The target is a DUF7674 family protein from Edaphocola.

Target sequence: MIHKNEAAIAIIDIMPEAEQDIQTALNKGAFAVVQLFTQKIKQLVADERLAMAEQAMKIMDKIYGQGDHLLKLAVEHTFIFSLRSIAARTKNPCFWGCVPMGLYTAYIHQIYRSNI

Starting minibinder sequence: QKKEEKIEKVARSATSTFNKILRVVKEYLRIKAEAGGEDDDADDKIILIVEDIFEDLLFNLFLILENQ

Structure prediction before any mutation:
């Protein structure tokens, strides 16, 4: 099980240029770390860098799957909550193919739970 | 432990409420488009703006709850 510190390390490993921003977010807590990572992924998708966005989403999937309860809540209510708008903004049909299965499954469950 | 349970309950309630509001906005836009025969691109932009507002509100709520 990983905590916010290990999540920050995993993000910095794939995005070393974000180290300062992630360290600042880490001081605010798990939600700030995951929100910053969500914004970085949104930017990659906006820039049409889907290969890198897919790599980043695999790290987000690891954080979701292996995270403590607070990390899982953070991923659900920041990144997964945002997936519909990310997909709508990109217009790229390959986007959903880049989303790891664990994150996609959670997204579908969130949609159907909210619709009921 | 109790803090995490409180955060989860608030998160679930807030997310459900935001999705209900979004549904009402979408239904309003659908009815307006049928009455006027309209610009679906403008309606899509309104929905994206509403979603951005919800994302910001939800994030700030959790930031407060985590740090109280």
């Amino acid at each position: 099980m990983i905590h916010k510190n290990e999540a920050a390390i995993a993000i910095i490993d794939i995005m070393p240029e974000a180290e300062q921003d992630i360290q600042t977010a880490l001081n605010k807590g798990a939600f700030a770390v995951v929100q910053l990572f969500t914004q970085k992924i949104k930017q990659l998708v906006a820039d049409e860098r889907l290969a890198m966005a897919e790599q980043a989403m695999k790290i987000m999937d690891k954080i979701y799957g292996q995270g403590d309860h607070l990390l899982k809540l953070a991923v659900e209510h920041t990144f997964i909550f945002s997936l519909r708008s990310i997909a709508a903004r990109t217009k790229n049909p390959c986007f959903w193919g880049c989303v790891p299965m664990g994150l996609y499954t959670a997204y579908i469950h969130q949609i159907y739970r909210s619709n009921i | 432990q109790k803090k995490e349970e409180k955060i989860e309950k608030v998160a679930r309630s807030a997310t459900s409420t935001f999705n209900k509001i979004l549904r009402v906005v979408k239904e309003y836009l659908r009815i307006k488009a049928e009455a006027g025969g309209e610009d679906d691109d403008a309606d899509d932009k309104i929905i994206l703006i509403v979603e951005d507002i919800f994302e910001d509100l939800l994030f700030n709520l959790f930031l407060i709850l985590e740090n109280q």

Every structure and every change in binding described here comes from computation, not from measurement.

## Round 1: positions 23 and 62

Does changing the binder's Arg23 to Thr and Phe62 to Trp damage binding?

Prediction: It does, severely. In the starting design, Arg23 on helix 1 only grazes the target's Ser114 and Asn115, while Phe62 on helix 2 rests against the target's Phe31 and His77. The variant cannot be placed reliably on the target. Trp may be too bulky here, but either edit could be responsible. The starting design remains the parent sequence.

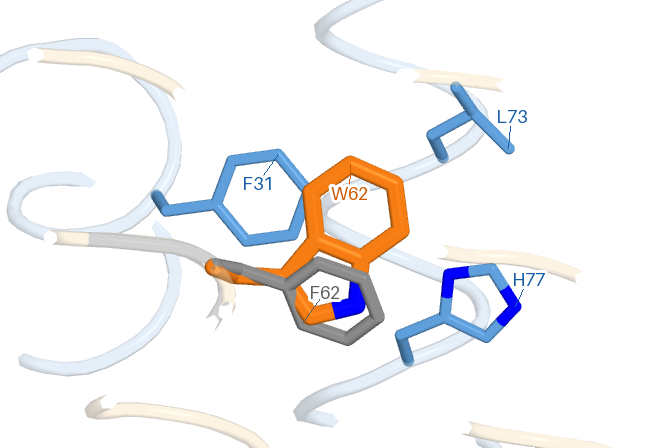
Phe62 to Trp, with the old side chain in gray, the new one in orange, and the target's Phe31, Leu73 and His77 in blue. These views use one predicted model apiece and draw its polar contacts as dashes; some don't hold up in repeat predictions, and the text doesn't count them.

## Round 2: positions 22 and 52

How is binding affected by Leu22 to Ile together with Asp52 to Glu?

Prediction: Very negatively. Leu22 on helix 1 brushes the target's Arg84, and Asp52 on helix 2 forms a salt bridge with the target's Arg89. Both edits preserve chemical character while altering shape, yet no dependable complex emerges, and neither is kept.

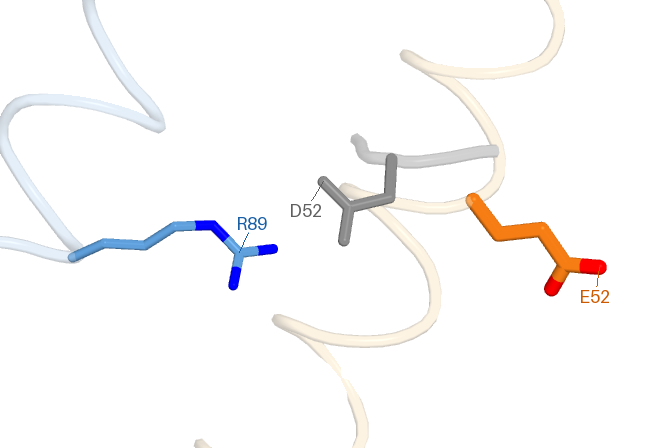
Asp52 to Glu beside the target's Arg89, with the variant laid onto the parent's pose.

## Round 3: positions 22 and 62

Which binds more tightly, the parent sequence or a variant with Leu22 to Ile and Phe62 to Tyr?

Prediction: The parent sequence, by far, so it stays. Tyr adds a hydroxyl where Phe62 meets the target's Phe31 and His77, and Ile branches close to the backbone, which suits a helix less well than Leu. Either could matter, but the variant's placement is too uncertain to tell.

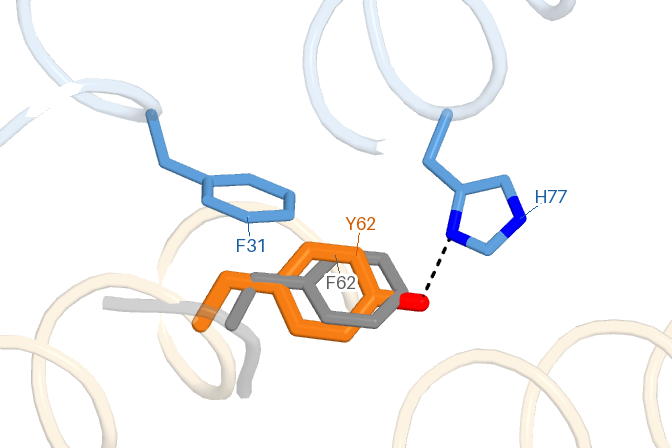
Phe62 to Tyr with the target's Phe31 and His77.

## Round 4: positions 16 and 18

Is Ser16 to Thr plus Phe18 to Met an upgrade over the parent sequence?

Prediction: Yes, it's an upgrade. Both sit on helix 1. Ser16 has no lasting contact, whereas Thr16 just reaches the target's Arg113 and Ser114. Phe18 only skims the target's Phe81, but Met18 packs against it, perhaps because a flexible chain fits the ring better.

The binder's Thr15 and Asn19 also gain packing, on the target's His77 and Phe81 respectively, while its Leu48 leaves the target's Ser85. The edits share the credit, and both are carried forward.

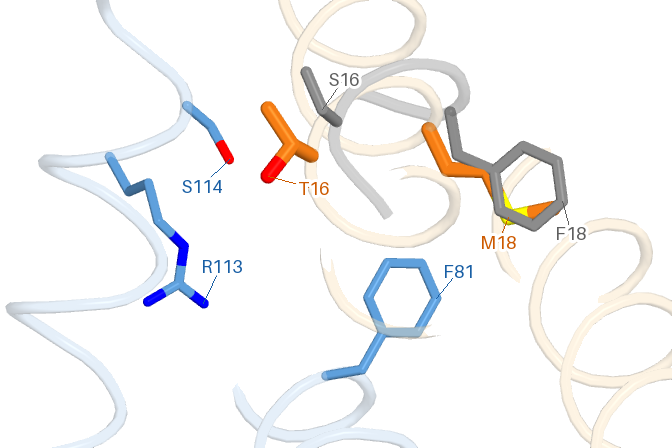
Phe18 to Met and Ser16 to Thr with the target's Phe81, Arg113 and Ser114.

## Round 5: position 19

Does Asn19 to Gln harm binding?

Prediction: It doesn't; binding improves greatly. This helix 1 residue still lies against the target's Phe81, but its hydrogen bond moves from the target's Ser114 to Gln110. The extra methylene probably lets the same amide reach a better placed partner.

On helix 2, Leu48 gains packing with the target's Ser85 and Ala88, and Glu51 with its Arg84, although the binder's Glu4 loses touch with the target's His69. Gln19 joins the parent sequence.

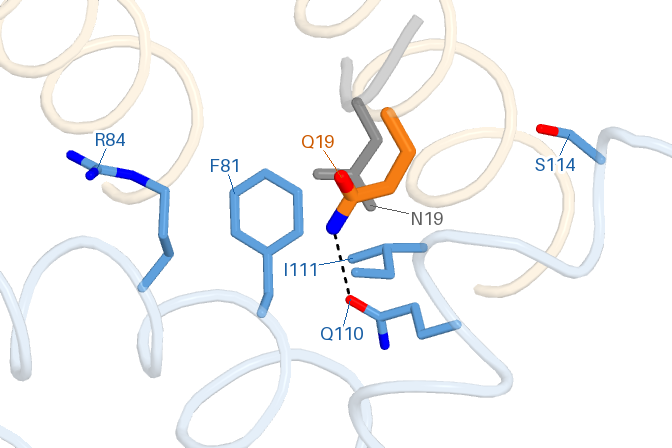
Asn19 to Gln among the target's Phe81, Arg84, Gln110, Ile111 and Ser114.

## Round 6: position 55

What does Glu55 to Asp do to binding?

Prediction: It weakens it sharply. Glu55 on helix 2 forms a salt bridge with the target's Lys42, packs against its Phe81 and Ser82, and hydrogen bonds to its Ser82 and Ser85. With Asp, no convincing bound arrangement is found. The shorter reach may be the difficulty in this parent sequence, which keeps Glu55.

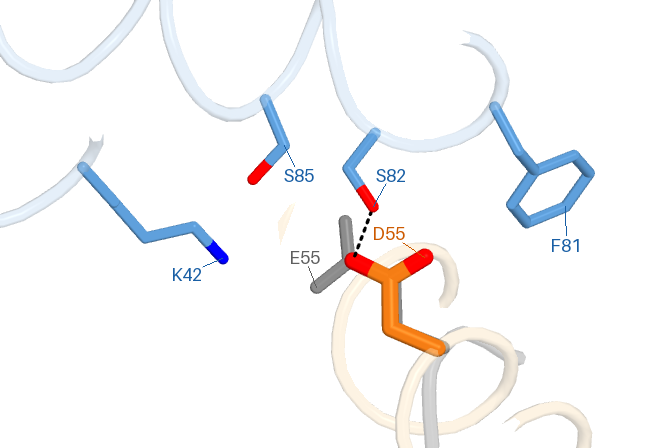
Glu55 to Asp with the target's Lys42, Phe81, Ser82 and Ser85.

## Round 7: positions 8, 11 and 20

Set a variant with Glu8 to Tyr, Ala11 to Gln and Lys20 to His beside the parent sequence: which binds more tightly?

Prediction: The parent sequence, by a wide margin. Along helix 1, Glu8 hydrogen bonds to the target's His69 and leans on its Leu73, Ala11 sits against its His77, and Lys20 touches its Ser114. Larger residues at 8 and 11 may crowd this face, but without a reliable model of the complex that is a guess. All three edits are dropped.

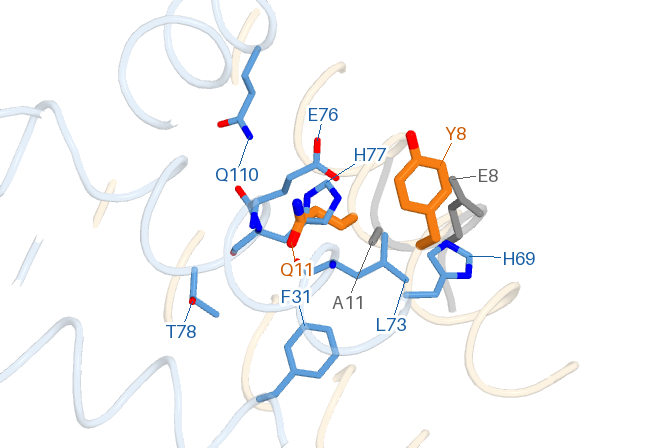
Glu8 to Tyr and Ala11 to Gln, laid onto the parent's pose, near target residues including His69, Leu73 and His77.

## Round 8: positions 26, 51 and 62

Do Lys26 to Glu, Glu51 to Tyr and Phe62 to Leu add up to an upgrade?

Prediction: Yes, they do. Lys26 on helix 1 holds a positive charge near the target's Arg84, and Glu26 turns that repulsion into a salt bridge. On helix 2, Tyr51 gives up the bridge Glu51 makes with that arginine but still lies against the target's Arg84 and Ser85. Leu62 preserves the packing on the target's Phe31 and His77.

New hydrogen bonds link Gln19 to the target's Arg84, Arg23 to its Ser114 backbone, and the backbone of Leu48 to its Arg89. Meanwhile, Leu48 loses some packing and Glu55 its bond to the target's Ser82. The charge reversal is an appealing explanation, but it is not tested alone. All three edits enter the parent sequence.

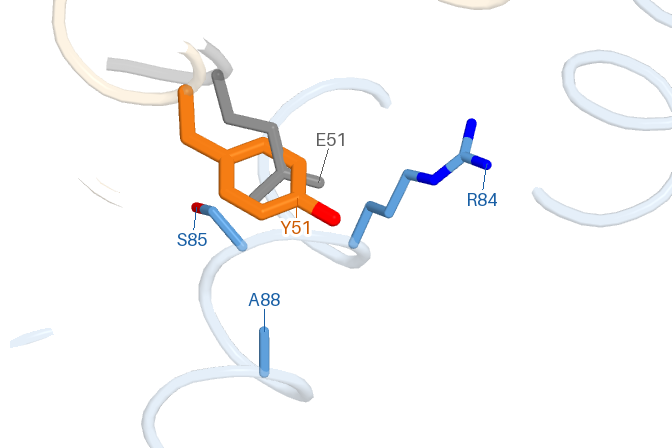
Glu51 to Tyr with the target's Arg84, Ser85 and Ala88.

## Round 9: positions 5 and 55

Does binding suffer with Glu5 to Asp and Glu55 to Asp?

Prediction: It doesn't; binding is about level. Glu5 on helix 1 has no persistent partner, and Asp5 scarcely reaches the target's His69. Asp55 retains the salt bridge to the target's Lys42 but sheds its other contacts, while Tyr51 gains packing on the target's Ala88. The parent sequence is unchanged.

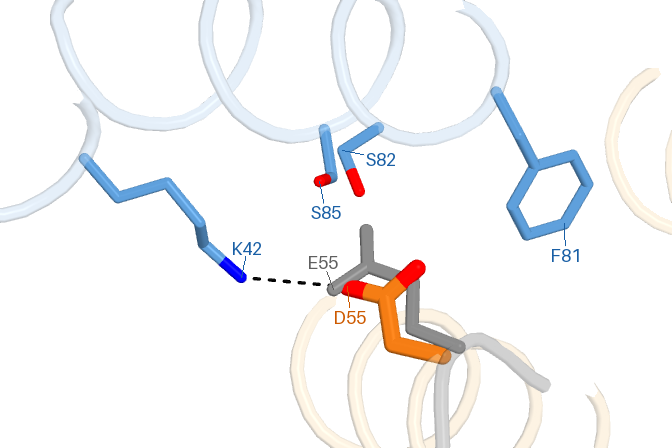
Glu55 to Asp near the target's Lys42, Phe81, Ser82 and Ser85.

## Round 10: positions 8 and 62

How does binding respond to Glu8 to Ala and Leu62 to Val?

Prediction: Very badly. Ala cannot make Glu8's hydrogen bond to the target's His69, and Val may be too short to span its Phe31 and His77 as Leu62 does. These are inferences, since the variant finds no trustworthy position on the target. Neither edit is kept.

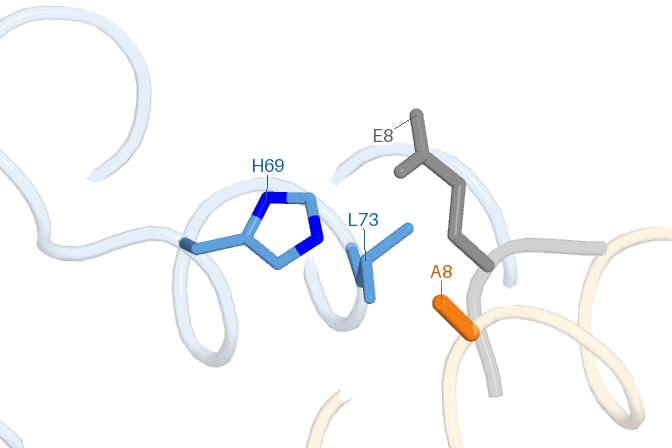
Glu8 to Ala with the target's His69 and Leu73.

## Round 11: position 55

Which holds the target more tightly, the current parent sequence or a variant with only Glu55 to Asp?

Prediction: Neither; they look equivalent, and Glu55 stays. Asp55 again keeps only the bridge to the target's Lys42, and Tyr51 again picks up its Ala88. The same edit is very costly in round 6, so the edits from round 8 apparently make the interface less dependent on Glu55. The effect of a substitution depends on the sequence around it.

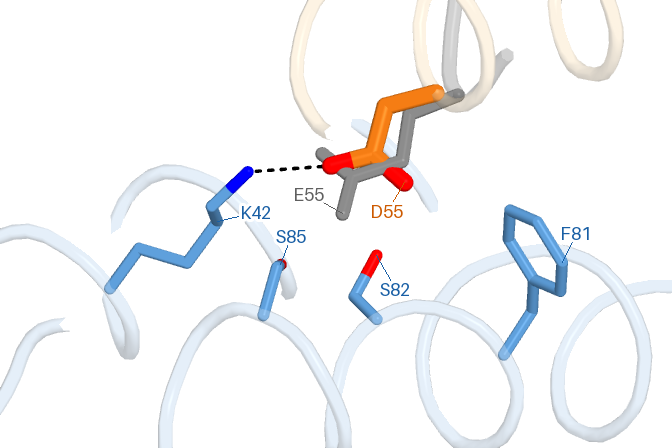
Glu55 to Asp alongside the target's Lys42, Phe81, Ser82 and Ser85.

## Round 12: positions 12, 20 and 52

Is the combination of Arg12 to Ile, Lys20 to Gln and Asp52 to Asn an upgrade?

Prediction: No, it's a steep downgrade. Arg12 on helix 1 forms a salt bridge with the target's Glu76, despite lying near its Arg113. Lys20 rests on the target's Ser114, and Asp52 pairs with its Arg89. None of the neutral replacements holds a steady contact, and the hydrogen bonds gained in round 8 disappear. The lost salt bridges plausibly contribute, and the edits are discarded.

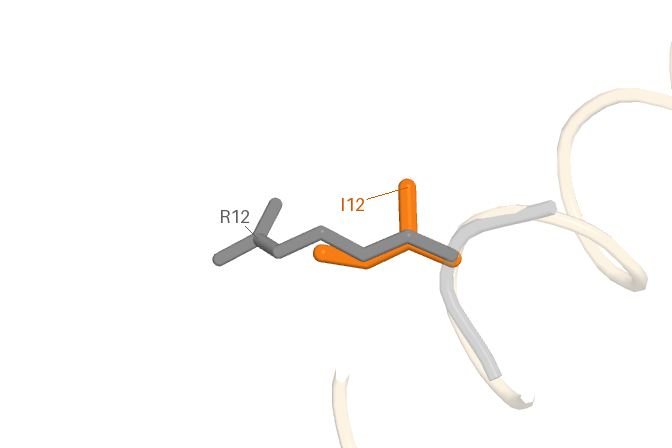
Arg12 to Ile, with the parent binder laid onto the variant's pose and no target residue close enough to draw.

## Round 13: positions 12 and 54

Do Arg12 to His and Phe54 to Tyr damage binding?

Prediction: They don't; binding is stable. His12 gives up the bridge to the target's Glu76, but it packs against and hydrogen bonds to the target's Arg113, where Arg12 faces a like charge. These effects may cancel. On helix 2, Tyr54 meets the target's Phe81 as Phe54 does. The parent sequence stands.

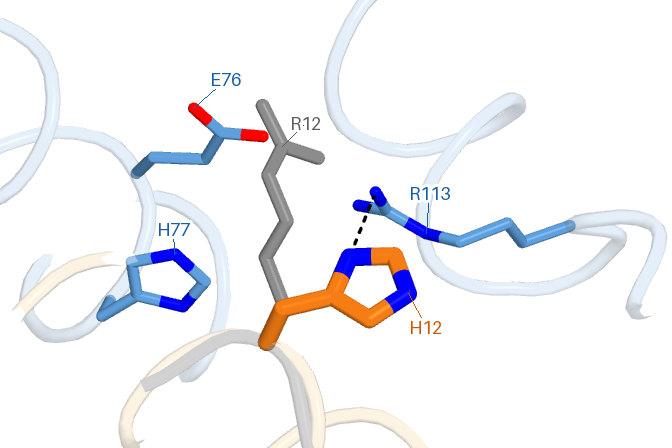
Arg12 to His with the target's Glu76, His77 and Arg113.

## Round 14: positions 8 and 62

How is binding affected by Glu8 to Met and Leu62 to Met?

Prediction: Negatively. Met8 keeps contact with the target's Leu73 but loses the hydrogen bond and packing with its His69. Met62 keeps the target's Phe31 but loses its His77. Each edit lets go of a histidine, so either could explain the decline, and neither is retained.

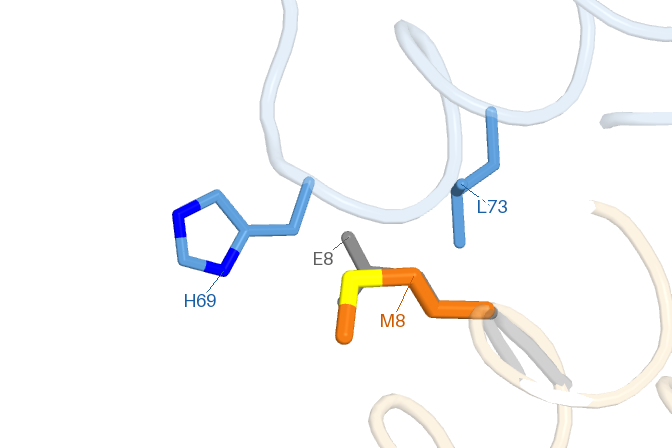
Glu8 to Met with the target's His69 and Leu73.

## Round 15: position 20

Which is the tighter binder, the Lys20 to Arg variant or the parent sequence?

Prediction: Neither; they come out about even. Arg20 still rests on the target's Ser114 and adds hydrogen bonds to the backbone of its Ser114 and Ile116. The contacts do not explain why this brings no gain. Lys20 remains.

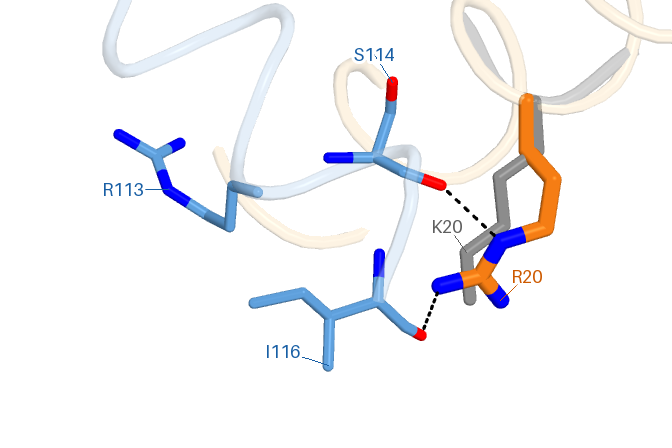
Lys20 to Arg with the target's Arg113, Ser114 and Ile116.

## Round 16: positions 19, 51 and 55

Are Gln19 to Asn, Tyr51 to Asp and Glu55 to Asp an upgrade over the parent sequence?

Prediction: No, they're a downgrade. Asn19 bonds to the target's Ser114 in place of its Gln110. Asp51 touches the target's Ser85 but no longer packs against its Arg84. Asp55 keeps the target's Lys42 and Phe81, with its hydrogen bond shifting from Ser85 to Ser82. Undoing round 5 probably contributes, though the other edits may too. None is adopted.

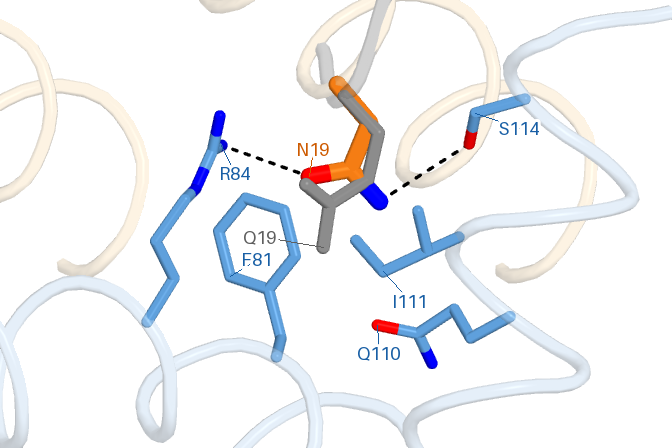
Gln19 to Asn among the target's Phe81, Arg84, Gln110, Ile111 and Ser114.

## What the target wants

The best design carries Ser16 to Thr, Phe18 to Met, Asn19 to Gln, Lys26 to Glu, Glu51 to Tyr and Phe62 to Leu. It is predicted to bind far better than the start, with a confidently modelled interface.

Final sequence: QKKEEKIEKVARSATTTMQKILRVVEEYLRIKAEAGGEDDDADDKIILIVYDIFEDLLFNLLLILENQ

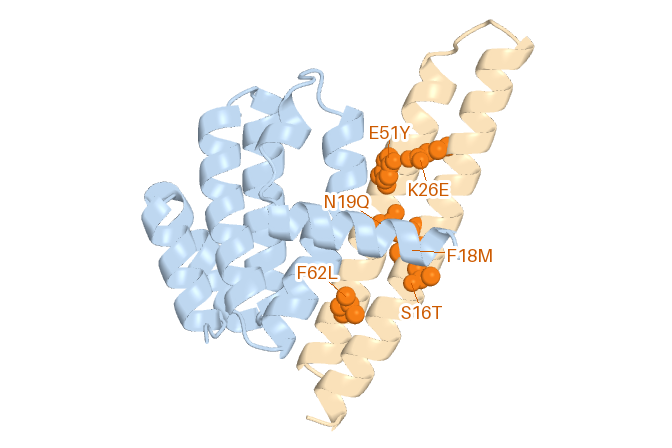
The whole final complex, with the target in pale blue, the binder in pale orange and the side chains that differ from the start as orange spheres.

The predictions favor a binder whose two helices gather around the target's Phe81, using Thr15, Met18, Gln19, Phe54 and Leu58. Gln19, which reaches the target's Gln110, is the one improvement shown in isolation. The binder's Ile7, Phe59 and Leu62 cover the target's Phe31, and its small Ala11 fits against the target's His77.

Around this core, they favor complementary polar groups: Glu8 for the target's His69, and acids at 26, 52 and 55 for its Arg84, Arg89 and Lys42 respectively. There appears to be latitude for Arg or His at 12, Lys or Arg at 20, and Phe or Tyr at 54. Asp at 55 is tolerated only in designs that also carry Glu26, Tyr51 and Leu62.

The warnings come from combined edits and so are less certain. The predictions argue against a positive charge facing the target's Arg84, removing the charges at binder positions 12, 20 and 52 together, replacing Glu8, placing Ile at 22, or putting Trp, Tyr, Val or Met at 62.